Scientist: The target is a four helix bundle protein from Bacteroidota, possibly a single domain of it.

Target sequence: MVTIKNFEDLAIWRMSREIVNQFYRDFRKCRDFGFRDQATRAGISIMNNISEGFCRGSDAEFRQFLDISKGSAGEVKNMYYIAEDQEYISGSEALLRRNKLQQLINSLSKFIKYLKSNNR

Starting minibinder: VSLTFDEIVESFGGDELKALKYLVYEYGLPGFDMEDTDEEILEKFKERKDEIKEYVKNKIRYKV

Co-folded model of the target and the binder:
Amino acid sequence: MVTIKNFEDLAIWRMSREIVNQFYRDFRKCRDFGFRDQATRAGISIMNNISEGFCRGSDAEFRQFLDISKGSAGEVKNMYYIAEDQEYISGSEALLRRNKLQQLINSLSKFIKYLKSNNR
Amino acid sequence: VSLTFDEIVESFGGDELKALKYLVYEYGLPGFDMEDTDEEILEKFKERKDEIKEYVKNKIRYKV
Repeated sequence: MVTIKNFEDLAIWRMSREIVNQFYRDFRKCRDFGFRDQATRAGISIMNNISEGFCRGSDAEFRQFLDISKGSAGEVKNMYYIAEDQEYISGSEALLRRNKLQQLINSLSKFIKYLKSNNR
Repeated sequence: VSLTFDEIVESFGGDELKALKYLVYEYGLPGFDMEDTDEEILEKFKERKDEIKEYVKNKIRYKV
């Protein structure tokens, strides 16, 4: 049975990487250091939990880490409302970012269900 | 080394749907939605068979 050998090949990891990179671009010049620090920790947590969960080697552990990653994705989505309201990012950009975060949240939820019920 | 779609299906015991769900949920296939039902996955594959096989051949690397 073919399996993904590297977390870099996972669709959810690639989606999270794009989101983290976009986050850094959006807030590179933001002087609200408290906001940026908290958002940065949440964004990095999305990617870290996907890769760490993958490397644990059991699907049960992987699902636990993916659930944590999903929570961090929700935190970042929420912070894009804050960023919009404080005008750190335009409303149209904030909407695109929140939609991308929602897409990742949905994909994480489906992947967790897939791991529980189907392959592993 | 890359694998063809047919080689991936063989690795799942010839179960085409199981291979497609692996590709959709784990790897990601363009035009497929994580919310697609099994029937929708099969229908989309039937309509785009050659395109998907070419995508898999070009984009998926499997190391032996």

Colleague: All structures and outcomes here are computed, not measured, with each effect drawn from comparing predicted interfaces.

Scientist: The first round is E35R. The binder's Glu35, in a loop, rests against the target's Lys110. What happens?

Colleague: The replacement is predicted to destabilize the complex. No reliable pose emerges, perhaps because arginine brings a positive charge near that lysine. The starting design remains the template, the best so far.

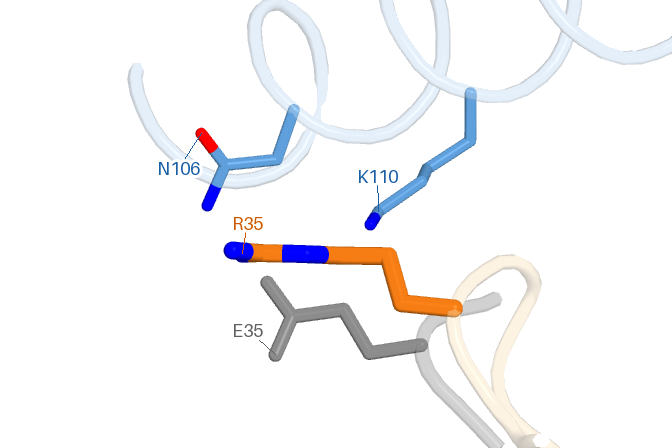
E35R laid onto the earlier pose near target Asn106 and Lys110, with the old side chain gray, the new orange and target residues blue. These views use one predicted model apiece and draw its polar contacts as dashes; some don't hold up in repeat predictions, and the text doesn't count them.

Scientist: And E26A, in binder helix 2? Glu26 touches the target's Ile4, Phe111 and Tyr114, hydrogen-bonds to Tyr114 and, backbone to backbone, Ala11, and forms a salt bridge with Arg120.

Colleague: The modelled interface improves greatly, making this the template. Alanine keeps Ile4, Phe111 and the backbone bond, while the binder's Lys18 and Lys21 now reach target Tyr114. Burying a carboxylate among hydrophobic groups probably cost more than the salt bridge repaid.

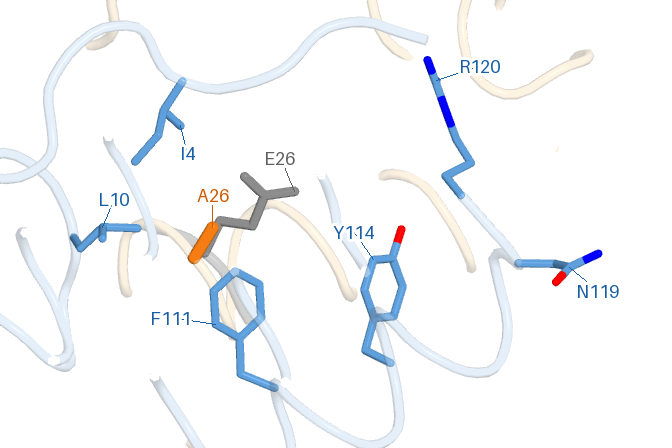
E26A with target Ile4, Phe111, Tyr114 and Arg120.

Scientist: What about R61L/K63Y? These residues in the binder's tail make backbone hydrogen bonds to the target's Lys5 and Thr3, respectively.

Colleague: The pair is predicted to destabilize the complex. Both bonds survive and both side chains meet Lys5, but binder Ile8 loses target Val2, and binder Ser11 its hydrogen bond there. The added packing may not offset those losses.

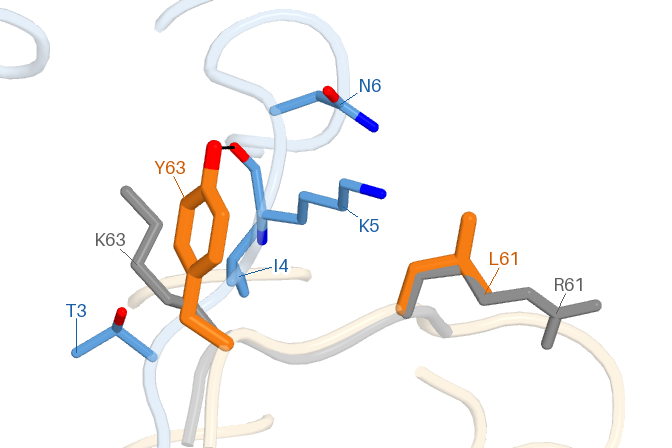
R61L/K63Y with target Thr3, Ile4 and Lys5.

Scientist: Next is Y22F/E35Q. Binder Tyr22 lies against the target's Thr3, Ile4, Phe111 and Tyr114 and hydrogen-bonds to Ile4's backbone. Binder Glu35 now hydrogen-bonds to target Asn106.

Colleague: The modelled interface deteriorates sharply. Phe22 gains Val2 but loses Phe111 and the hydrogen bond, while Gln35 only grazes the target. Either lost bond could matter.

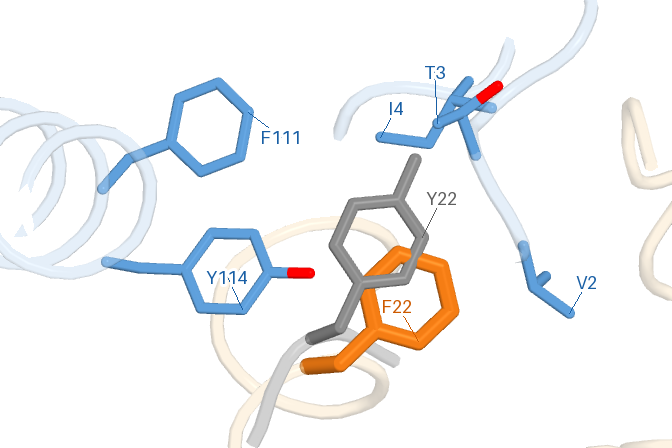
Y22F with target Val2, Ile4, Phe111 and Tyr114.

Scientist: How does D36N fare? The binder's loop residue Asp36 just brushes target Lys110.

Colleague: Predicted stability is essentially unchanged, and the template stays. Asparagine is equally peripheral, so this charge seems to matter little.

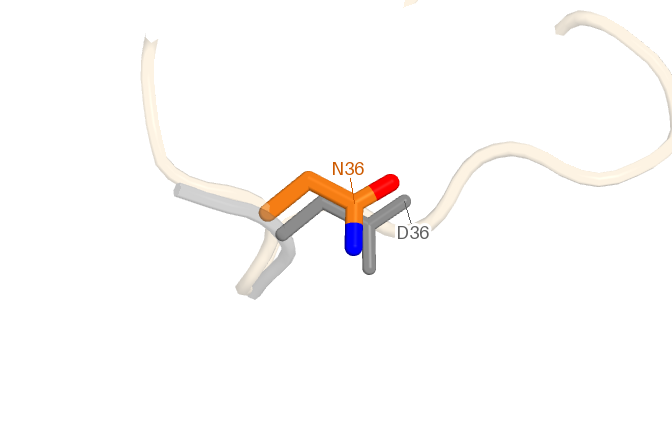
D36N, with no target residue close enough to draw.

Scientist: Take S11K/M34S. Ser11, in binder helix 1, touches the target's Met1 and Val2 and hydrogen-bonds to Val2's backbone. The binder's loop residue Met34 meets target Ser107.

Colleague: Here the modelled interface deteriorates. Lys11 keeps only its packing against Val2. Ser34 adds a hydrogen bond to Ser107, but binder Glu35 loses its bond to target Asn106. The new bond apparently cannot compensate.

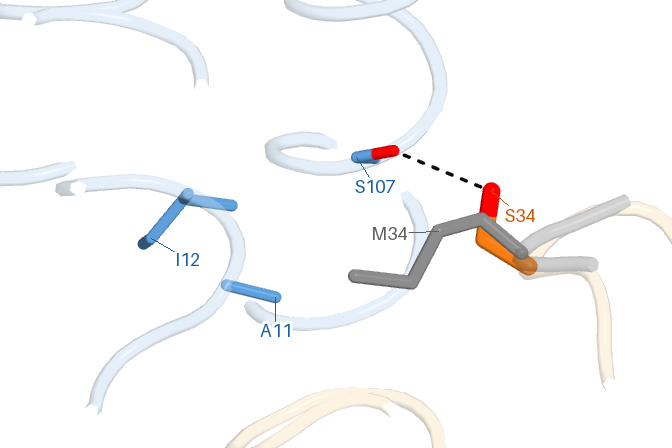
M34S with target Ala11, Ile12 and Ser107.

Scientist: And K18R/A26V? Binder Lys18 touches the target's Tyr114 and Asn118, with a backbone hydrogen bond to Tyr114. Binder Ala26 sits against target Ile4 and Phe111 and bonds to Ala11's backbone.

Colleague: They are predicted to destabilize the complex severely, leaving its pose uncertain. Branched valine may crowd a site that suits alanine, though arginine could also be responsible.

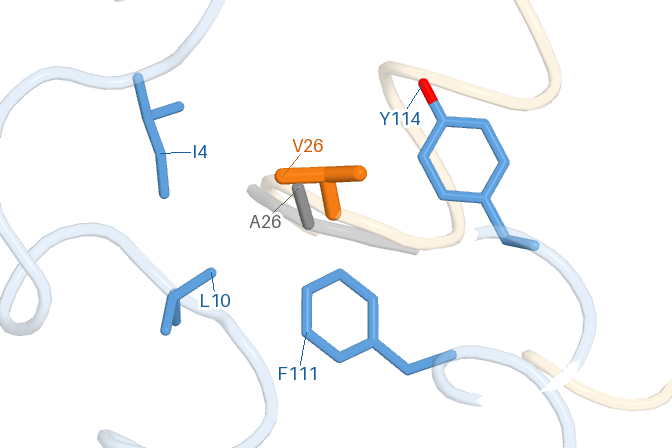
A26V with target Ile4, Leu10, Phe111 and Tyr114.

Scientist: What does Y62H do? Tyr62, in the binder's tail, leans on target Val2.

Colleague: The modelled interface deteriorates badly, with no dependable pose. Histidine's smaller, more polar ring is probably a poor partner for valine.

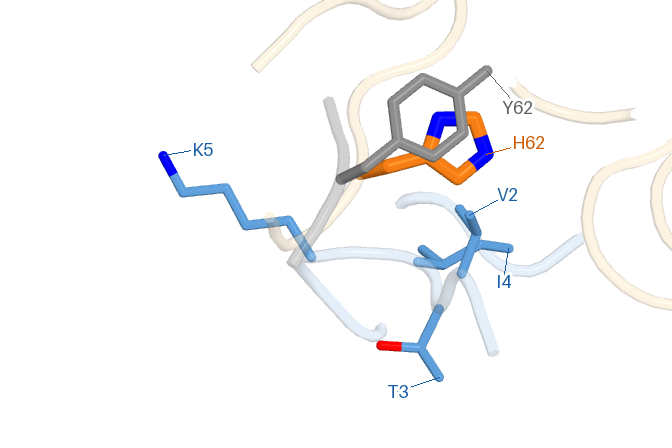
Y62H with target Val2, Thr3, Ile4 and Lys5.

Scientist: Consider K18A/K63R. In the binder, Lys18 engages target Tyr114 and Asn118, and Lys63 pairs with target Thr3's backbone.

Colleague: That is predicted to destabilize the complex strongly. Both backbone bonds persist, and Arg63 adds a bond to target Lys5's backbone, but Ala18 loses the packing. That loss may contribute, though the two effects cannot be separated.

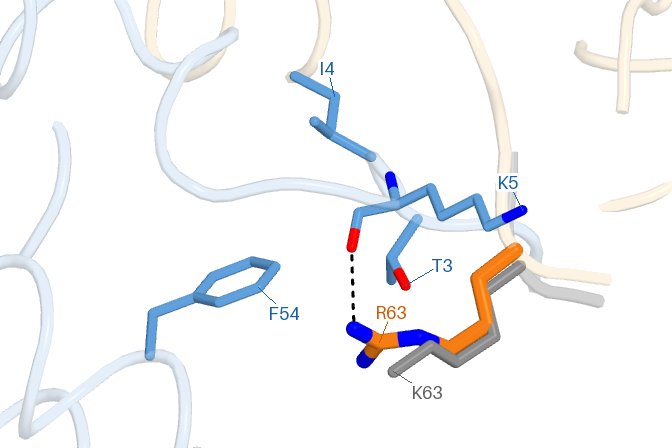
K63R with target Thr3, Ile4 and Lys5.

Scientist: What of E35R on this template, where binder Glu35 touches and hydrogen-bonds to target Asn106?

Colleague: The modelled interface deteriorates. Arginine finds no lasting contact, so the bond is lost, and nearby target Lys110 may repel it.

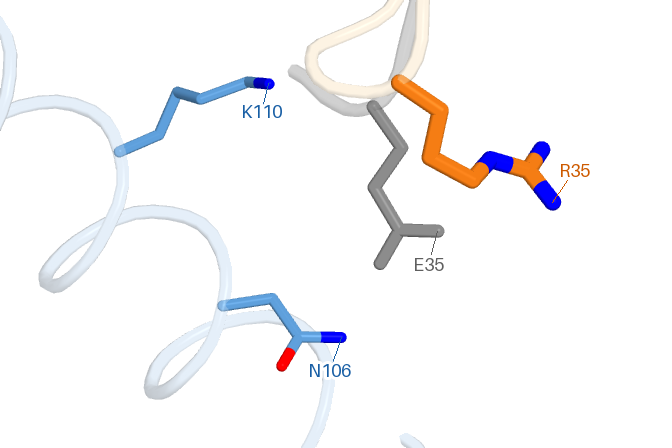
E35R with target Asn106 and Lys110.

Scientist: And K63N by itself, where the binder's backbone bonds to target Thr3?

Colleague: The modelled interface holds about level, so the template stays. Asparagine keeps the bond and touches target Lys5. A bond between backbones presumably has no particular need for lysine.

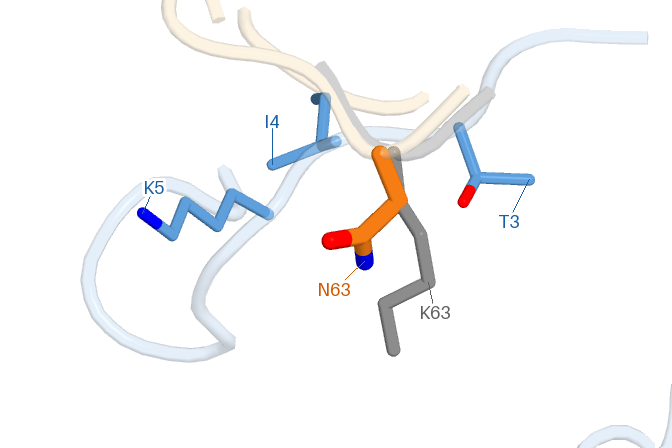
K63N with target Thr3, Ile4 and Lys5.

Scientist: Now A26F/M34W. The binder's Ala26 meets target Ile4, Phe111 and Ala11, and its Met34 meets target Ser107.

Colleague: Together they are predicted to destabilize the complex heavily, and no trustworthy pose results. Phenylalanine may overfill the space at 26, but tryptophan's bulk is also suspect.

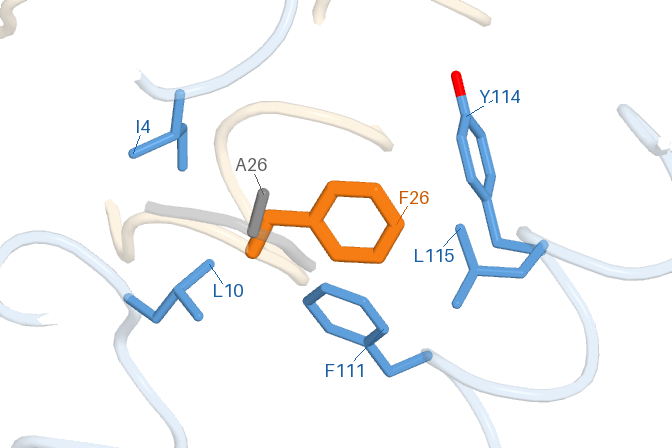
A26F with target Ile4, Leu10, Phe111 and Tyr114.

Scientist: How about K21Y/Y27F, both in binder helix 2? Lys21 lies against target Tyr114. Tyr27 touches target Ile4 and Asp9 and has a backbone hydrogen bond with Arg14.

Colleague: The modelled interface deteriorates drastically, with no convincing placement. A ring at 21 might crowd Tyr114, or the hydroxyl at 27 might be needed; the pair leaves that open.

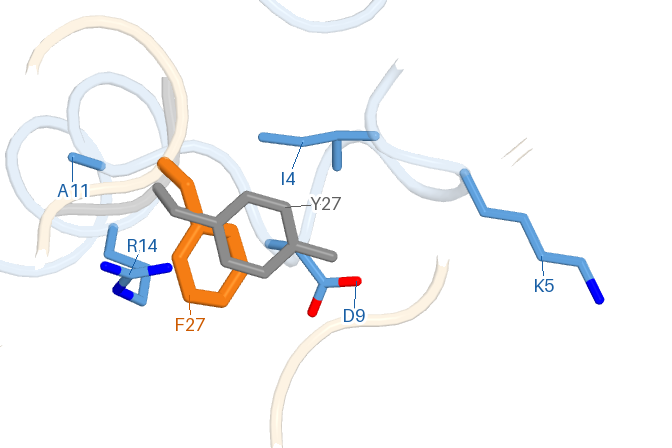
Y27F with target Ile4, Asp9 and Arg14.

Scientist: What follows from S11M? Binder Ser11 touches target Met1 and Val2 and bonds to Val2's backbone.

Colleague: Methionine is predicted to destabilize the complex greatly, and the pose becomes unreliable. Like lysine earlier, it is long and lacks the hydroxyl, suggesting that a small polar residue fits here.

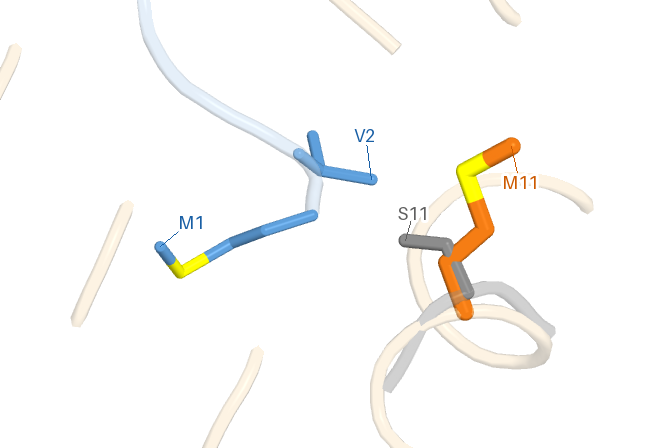
S11M with target Met1 and Val2.

Scientist: Then M34E/K63I? Binder Met34 touches target Ser107, and binder Lys63 bonds to target Thr3's backbone.

Colleague: The modelled interface deteriorates markedly. Both contacts remain and Ile63 meets target Lys5, but binder Arg61 loses its backbone bond to Lys5. The tail's pairing may loosen, or a charge may suit position 34 poorly.

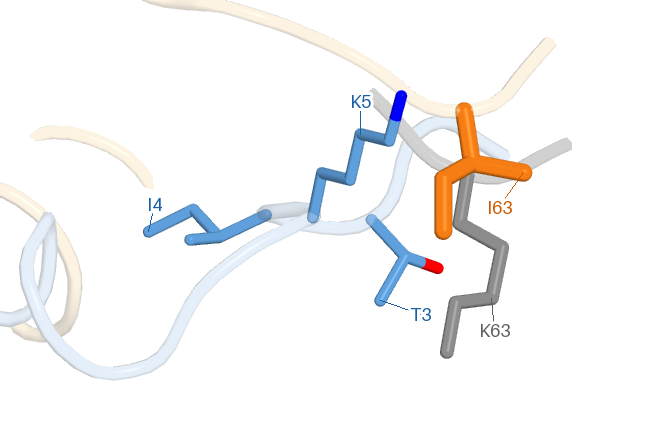
K63I with target Thr3, Ile4 and Lys5.

Scientist: What about K18L alone? Binder Lys18 touches target Tyr114 and Asn118, with its backbone bond to Tyr114.

Colleague: It is predicted to destabilize the complex severely. Leucine preserves all those contacts, so they don't explain the result.

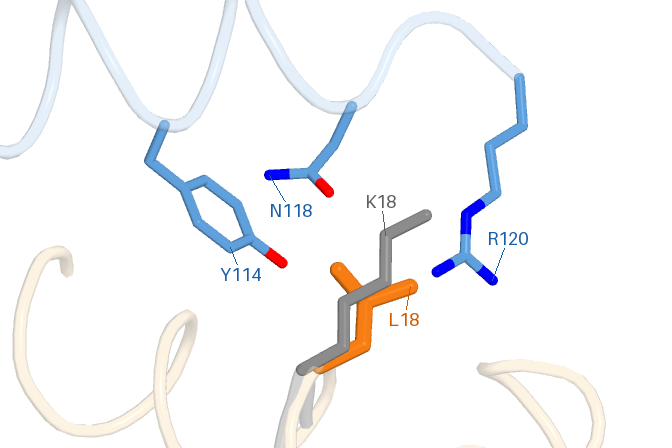
K18L with target Tyr114, Asn118 and Arg120.

Scientist: And I8L/Y62F? The binder's Ile8, in helix 1, and Tyr62 both rest on target Val2.

Colleague: The modelled interface improves, and this becomes the template. Phe62 covers target Val2 and Thr3, while Leu8 only skims Val2. Binder Ser11 and Phe12 leave target Met1, and Ser11 loses its hydrogen bond, so its size may matter more than that bond. A nonpolar ring at 62 plausibly suits valine, though neither replacement can take sole credit.

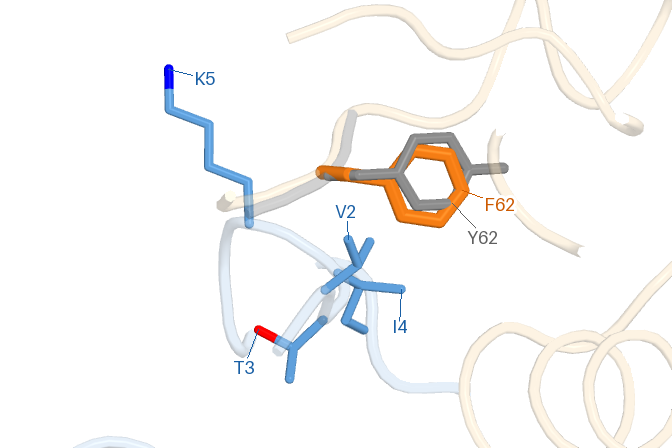
Y62F with target Val2, Thr3, Ile4 and Lys5.

Scientist: What does M34F do? Binder Met34 touches just Ser107 on the target.

Colleague: It is predicted to stabilize the complex and is carried forward as the template. Phe34 spans the target's Ala11, Ser107 and Lys110, and binder Phe12 gains target Arg120. The flat ring probably covers this patch between helices more fully than methionine.

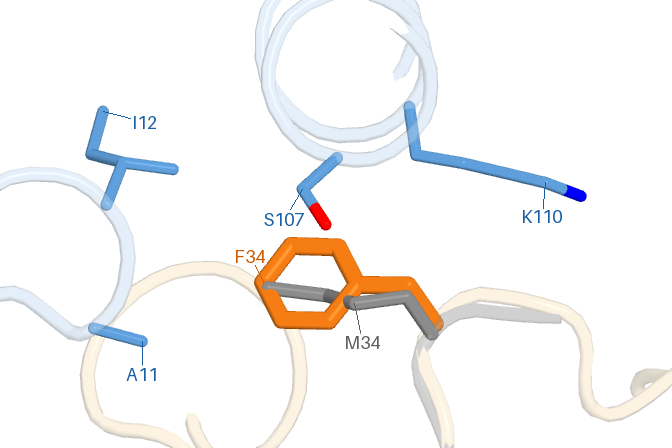
M34F with target Ala11, Ile12, Ser107 and Lys110.

Scientist: And E35R here, with binder Glu35 only brushing target Asn106 and Lys110?

Colleague: The modelled interface deteriorates. Arginine makes no persistent contact, and binder Phe34 shifts from target Ala11 toward Gln103 and Asn106. Repulsion from Lys110 would fit every round with this replacement.

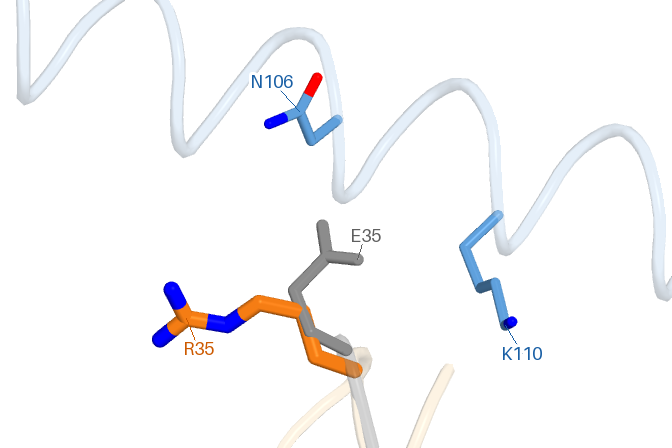
E35R with target Asn106 and Lys110.

Scientist: Which design is best overall?

Colleague: The template carrying I8L/E26A/M34F/Y62F. Its interface is confidently predicted, and far better in the model than the start's.

Its sequence: VSLTFDELVESFGGDELKALKYLVYAYGLPGFDFEDTDEEILEKFKERKDEIKEYVKNKIRFKV

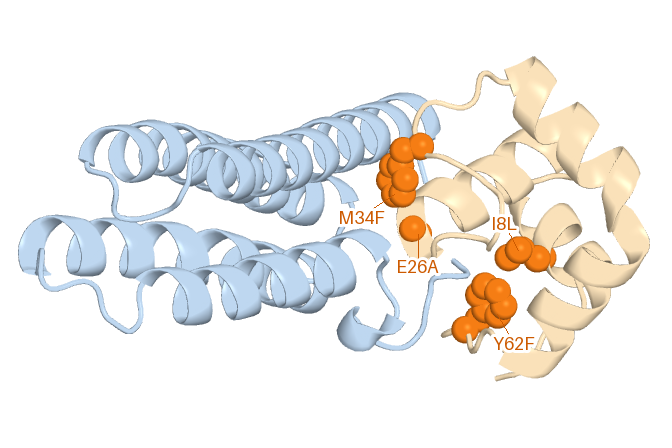
The whole final complex, target pale blue and binder pale orange, with side chains that differ from the start as orange spheres.

Scientist: So what does this target want from a binder?

Colleague: The predictions favor close hydrophobic packing supported by backbone hydrogen bonds. Binder helix 2 carries the center, with small Ala26 against target Ile4 and Phe111, Tyr22 and Tyr27 on Ile4, and Lys18, Lys21 and Tyr25 around Tyr114. The binder's tail, residues 61 to 63, pairs with the target's backbone at Thr3 and Lys5, placing a hydrophobic ring at 62 against Val2. Phenylalanine suits binder position 34, across target Ala11, Ser107 and Lys110, while positions 36 and 63 tolerate asparagine.

On the binder, the predictions argue against glutamate at 26, long side chains at 11, histidine at 62, arginine at 35 and giving up Lys18. Valine or phenylalanine at 26 and removing the hydroxyl at 22 or 27 also look unfavorable, although those appear only in paired replacements.